The target is the polyprenyl p-hydroxybenzoate/phenylacrylic acid decarboxylase from Caldisphaera.

Target sequence: MECDDISVALTGASGIKYGLRLIEVLKQSNISIKGIIYSNSSIEVAKAEEGIEKNSFINILKQYANIYDENDFNSPLASSSNISKCMVICPASMKTIGLIANGIESTLISRAALAHLRLRRPLVVAFRETPLGIAELRNLLRIAHYGGIIMPLSPGFYSNKNNIEDLINFMVGKILDSLNIPNNLYKRWD

Starting minibinder: GLREEMQEFLADFAEELKESAEEYRREGLTNQQIVAKLRFFKEQVEGMVFYVFGPDAEQNQLYREVIARIRELAEERREAVLAQ

Every structure and outcome here reflects how a prediction model sees the interface, and none comes from an experiment.

The first variant carries Y51->L, in the binder's second helix, and is predicted to be tolerated. Leucine gives up the tyrosine's contacts with target T130 and P152 but picks up F127, stays against L132 and S154, and keeps the backbone-to-backbone hydrogen bond with L132. That bond needs no particular side chain, which may help the exchange come out even. The starting sequence remains the best design so far.

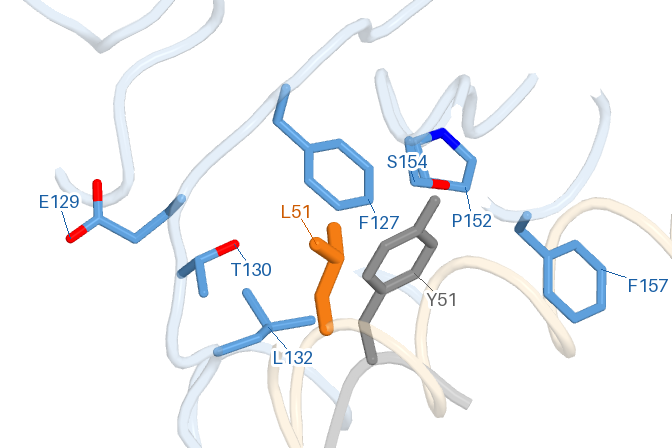
Y51->L, with the old side chain in gray, the new one in orange, and target residues including F127, T130, L132 and P152 in blue. Here and below, any dashes link polar atoms that lie close in one sampled model; a bond that most other predictions lack is treated as absent in the text.

V45->L, also in helix 2, is predicted to be damaging. The valine only grazes target L141, and the variant cannot be placed on the target with confidence. A longer side chain may not fit here, but there are no reliable new contacts to confirm that, and valine stays.

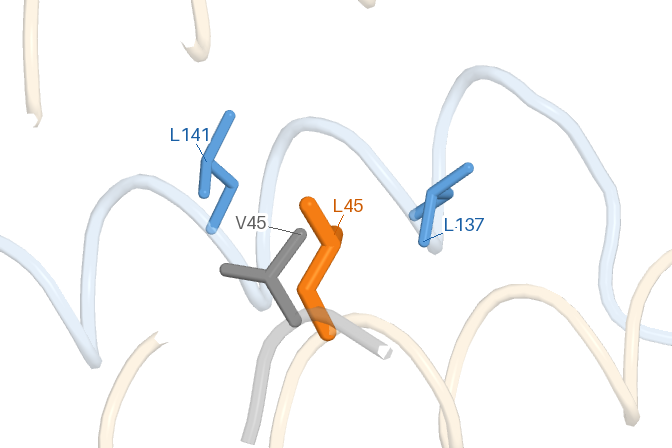
V45->L with target L137 and L141.

One turn back along that helix, F41->E is predicted to be severely damaging. The phenylalanine lies against L141, A144 and H145 on a target helix, and with glutamate no dependable binding arrangement emerges. Burying a charge on this largely nonpolar patch is probably costly, as is losing the ring.

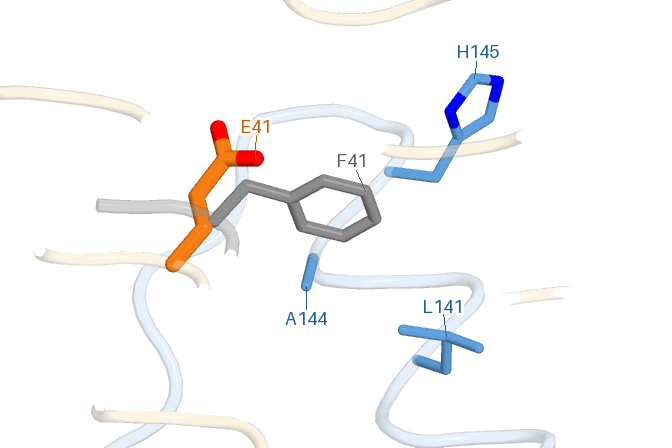
F41->E beside target L141, A144 and H145.

The prediction for F9->P, in the binder's first helix, is that it is highly damaging. The original ring covers target L137 and L141, while the variant's position on the target is uncertain. Proline removes that cover and lacks the backbone NH that a helix uses for hydrogen bonding, so both packing and folding may suffer.

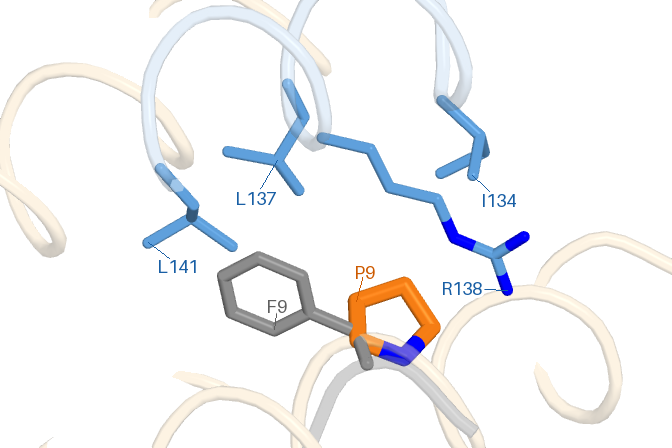
F9->P with target I134, L137, R138 and L141.

M48->L, in helix 2, is predicted to be strongly advantageous. Leucine keeps the methionine's contacts with target L140 and I150 and adds L137, suggesting that a branched, less flexible side chain suits this hydrophobic site. Nearby, binder Q44 settles against target I150, and binder Y51 gains contact with target F127 and a hydrogen bond to the E129 backbone. Binder L2, S20 and E23 lose their respective links to target I134, H145 and R120, apparently an affordable price. This variant becomes the best design so far.

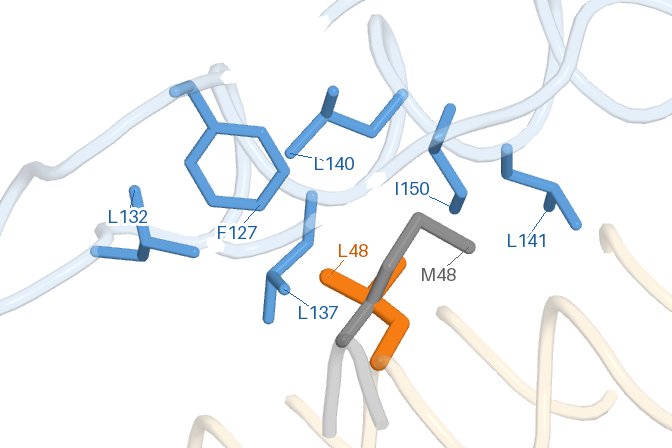
M48->L among target L137, L140, L141 and I150.

On that new background, F41->L is predicted to be very damaging. Leucine still reaches target A144 but loses L141 and H145, and new contacts from binder F9, D12 and E16 do not compensate. Since both glutamate and leucine fare badly, hydrophobicity alone seems insufficient: the position likely needs the breadth of an aromatic ring.

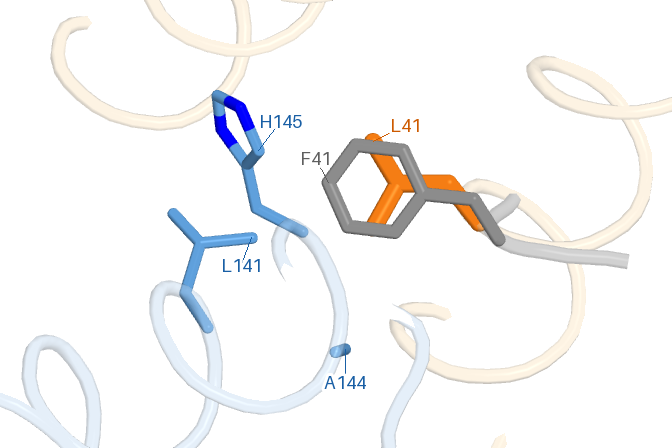
F41->L beside target L141, A144 and H145.

Next comes E23->N in helix 1, a mutation predicted to be damaging. In the best design so far, this glutamate hydrogen-bonds to target H145, whereas the shorter, neutral asparagine finds no lasting partner. Binder E16 and S20 form bonds to H145 instead, yet the design still falls behind, so the glutamate's reach or charge probably matters.

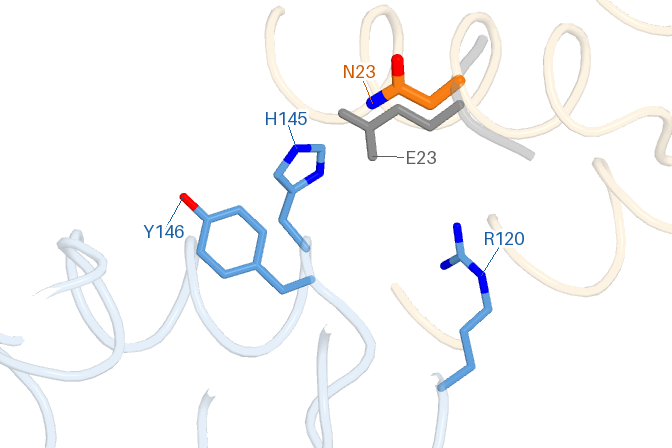
E23->N with target R120, H145 and Y146.

F9->R is predicted to be severely damaging. As with proline, the ring over target L137 and L141 is gone and the complex cannot be modelled reliably. Arginine is comfortable in helices, so the simplest explanation for both variants is the loss of hydrophobic packing on those leucines.

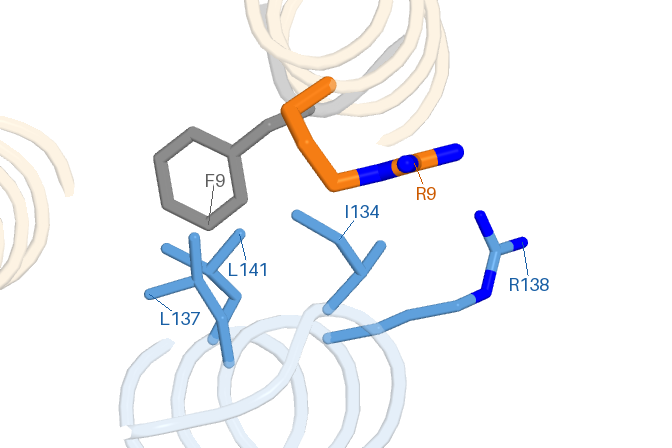
F9->R with target I134, L137, R138 and L141.

At the neighboring binder position, E8->D is predicted to be highly damaging. Glutamate forms a salt bridge with target R138, but aspartate, one methylene shorter, scarcely reaches it. Keeping the charge is evidently not enough. Aspartate's weaker preference for helices may add to the penalty.

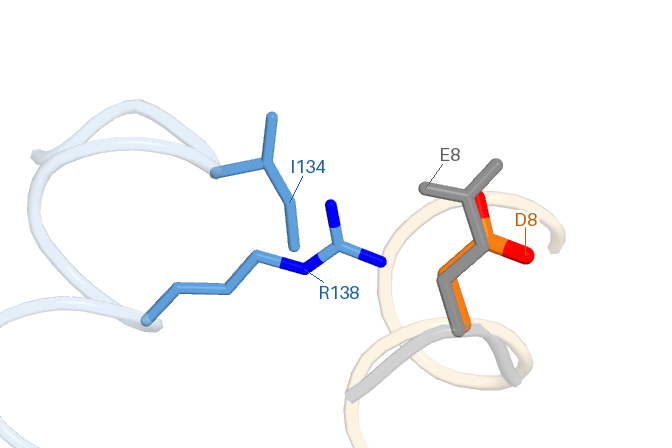
E8->D near target I134 and R138.

E27->W, at the far end of helix 1, is predicted to be damaging. Tryptophan rests against target R120, where glutamate made a salt bridge. Although binder S20 regains its hydrogen bond to target H145, the result suggests that this arginine is better served by an opposite charge than by a large ring.

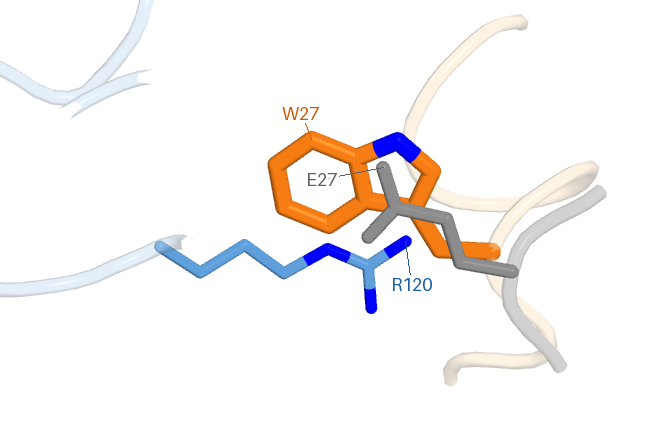
E27->W beside target R120.

For F13->E, midway along helix 1, the predicted effect is very damaging. Nonpolar contact with target L141 gives way to a hydrogen bond with H145. Despite some new packing elsewhere, binder E8 loses its salt bridge to target R138, and binder E16 and F40 lose touch with target L141 and I149, respectively. A charge here seems to unsettle both binder helices. M48->L is still the only mutation carried forward.

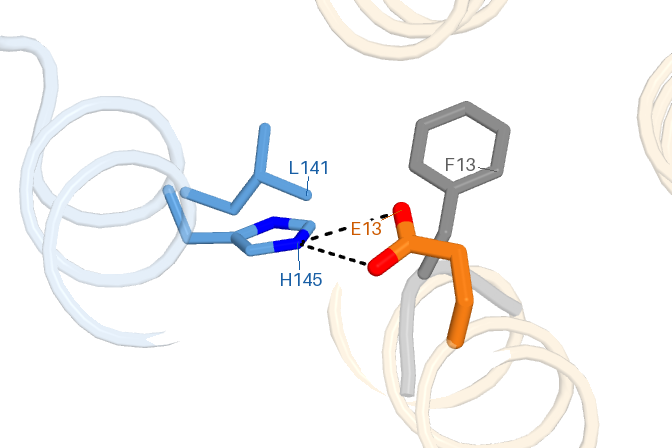
F13->E with target L141 and H145.

A turn further along, E16->Y is predicted to be advantageous. Tyrosine keeps the glutamate's contacts with target L141 and H145 and extends to R142, with which it also forms a hydrogen bond. Binder E19 and S20 gain hydrogen bonds to target H145, and binder V45 closes in on target L141. A ring with a polar tip plausibly suits this border between nonpolar and polar surface. The mutation joins M48->L in the best design so far.

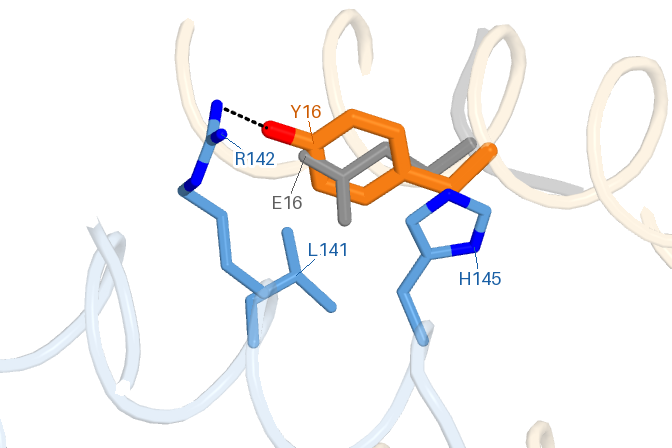
E16->Y alongside target L141, R142 and H145.

Back in helix 2, V52->Y is predicted to be advantageous. Valine touches only target L137, while tyrosine also spreads over L132 and G133 in the adjoining loop. Glycine has no side chain, which may let the ring lie close to the backbone. Binder Y51 meanwhile trades its packing against target T130 for a hydrogen bond. This mutation is kept too.

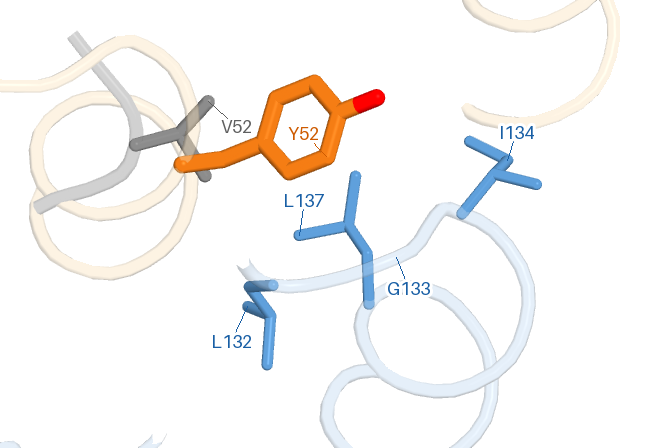
V52->Y with target L132, G133, I134 and L137.

L48->I is predicted to be tolerated, leaving the design about level. Isoleucine retains target L137, L140 and I150 and adds L141, while binder Q44 loses its packing against target I150. The site appears to accept either branched shape, and an extra contact need not bring a gain. Leucine stays.

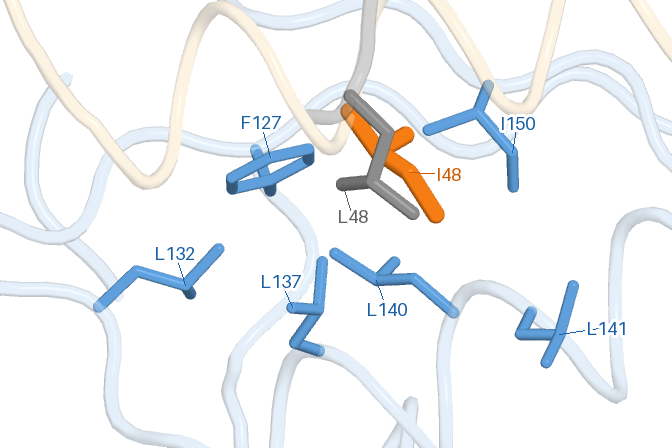
L48->I among target L137, L140, L141 and I150.

Near the start of helix 1, E5->M is predicted to be neutral. Both side chains lean on target I134, and binder M6 gains contact with target L137 without evident benefit. The glutamate's methylene groups may already supply what this contact needs, and the mutation is not adopted.

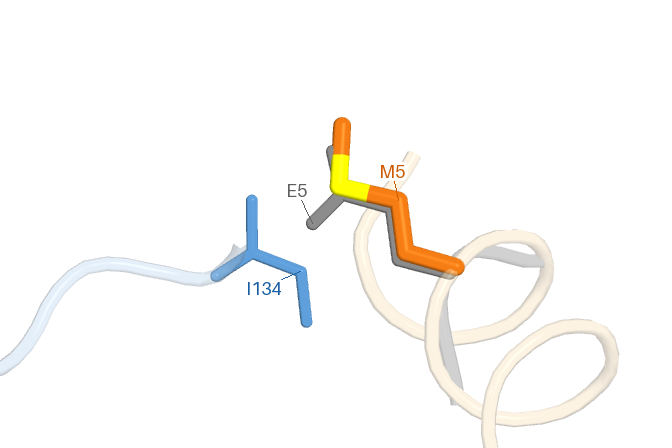
E5->M beside target I134.

The best design overall carries E16->Y/M48->L/V52->Y. Together these mutations are predicted to be strongly advantageous over the start, and the interface is modelled with confidence.

Final minibinder: GLREEMQEFLADFAEYLKESAEEYRREGLTNQQIVAKLRFFKEQVEGLVFYYFGPDAEQNQLYREVIARIRELAEERREAVLAQ

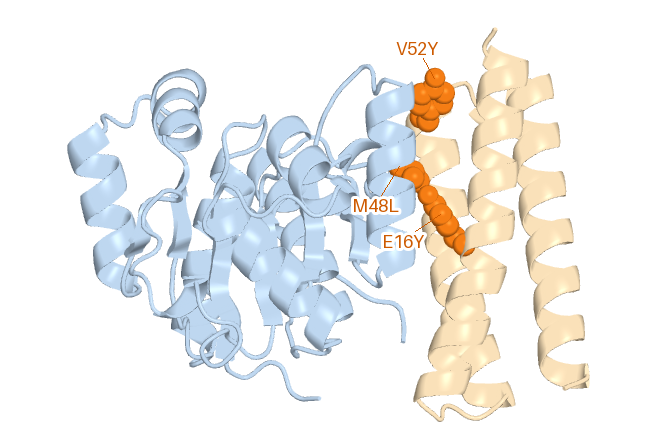
The whole final complex, with the target in pale blue, the binder in pale orange, and the side chains of E16->Y/M48->L/V52->Y as orange spheres.

The predictions favor a binder that covers the target's hydrophobic stretch of L137, L140, L141 and A144 from both helices. That means phenylalanine at binder positions 9, 13 and 41, leucine or isoleucine at 48, and a compact valine at 45. At the margins, tyrosine is favored at binder position 16, facing target R142 and H145, and at 52, facing target L132 and G133. Binder Q44 adds hydrogen bonds to the target backbone at G148 and I150, though no variant tests their importance.

Around this core, the predictions favor glutamate at binder position 8, paired with target R138, and at 23 and 27, both paired with target R120 in the final model. Binder positions 5 and 51 allow some freedom, accepting methionine and leucine, respectively. The changes to avoid are charge or proline in the hydrophobic core, a smaller side chain at 41, a longer one at 45, and shortening or neutralizing the glutamates that reach the target's arginines.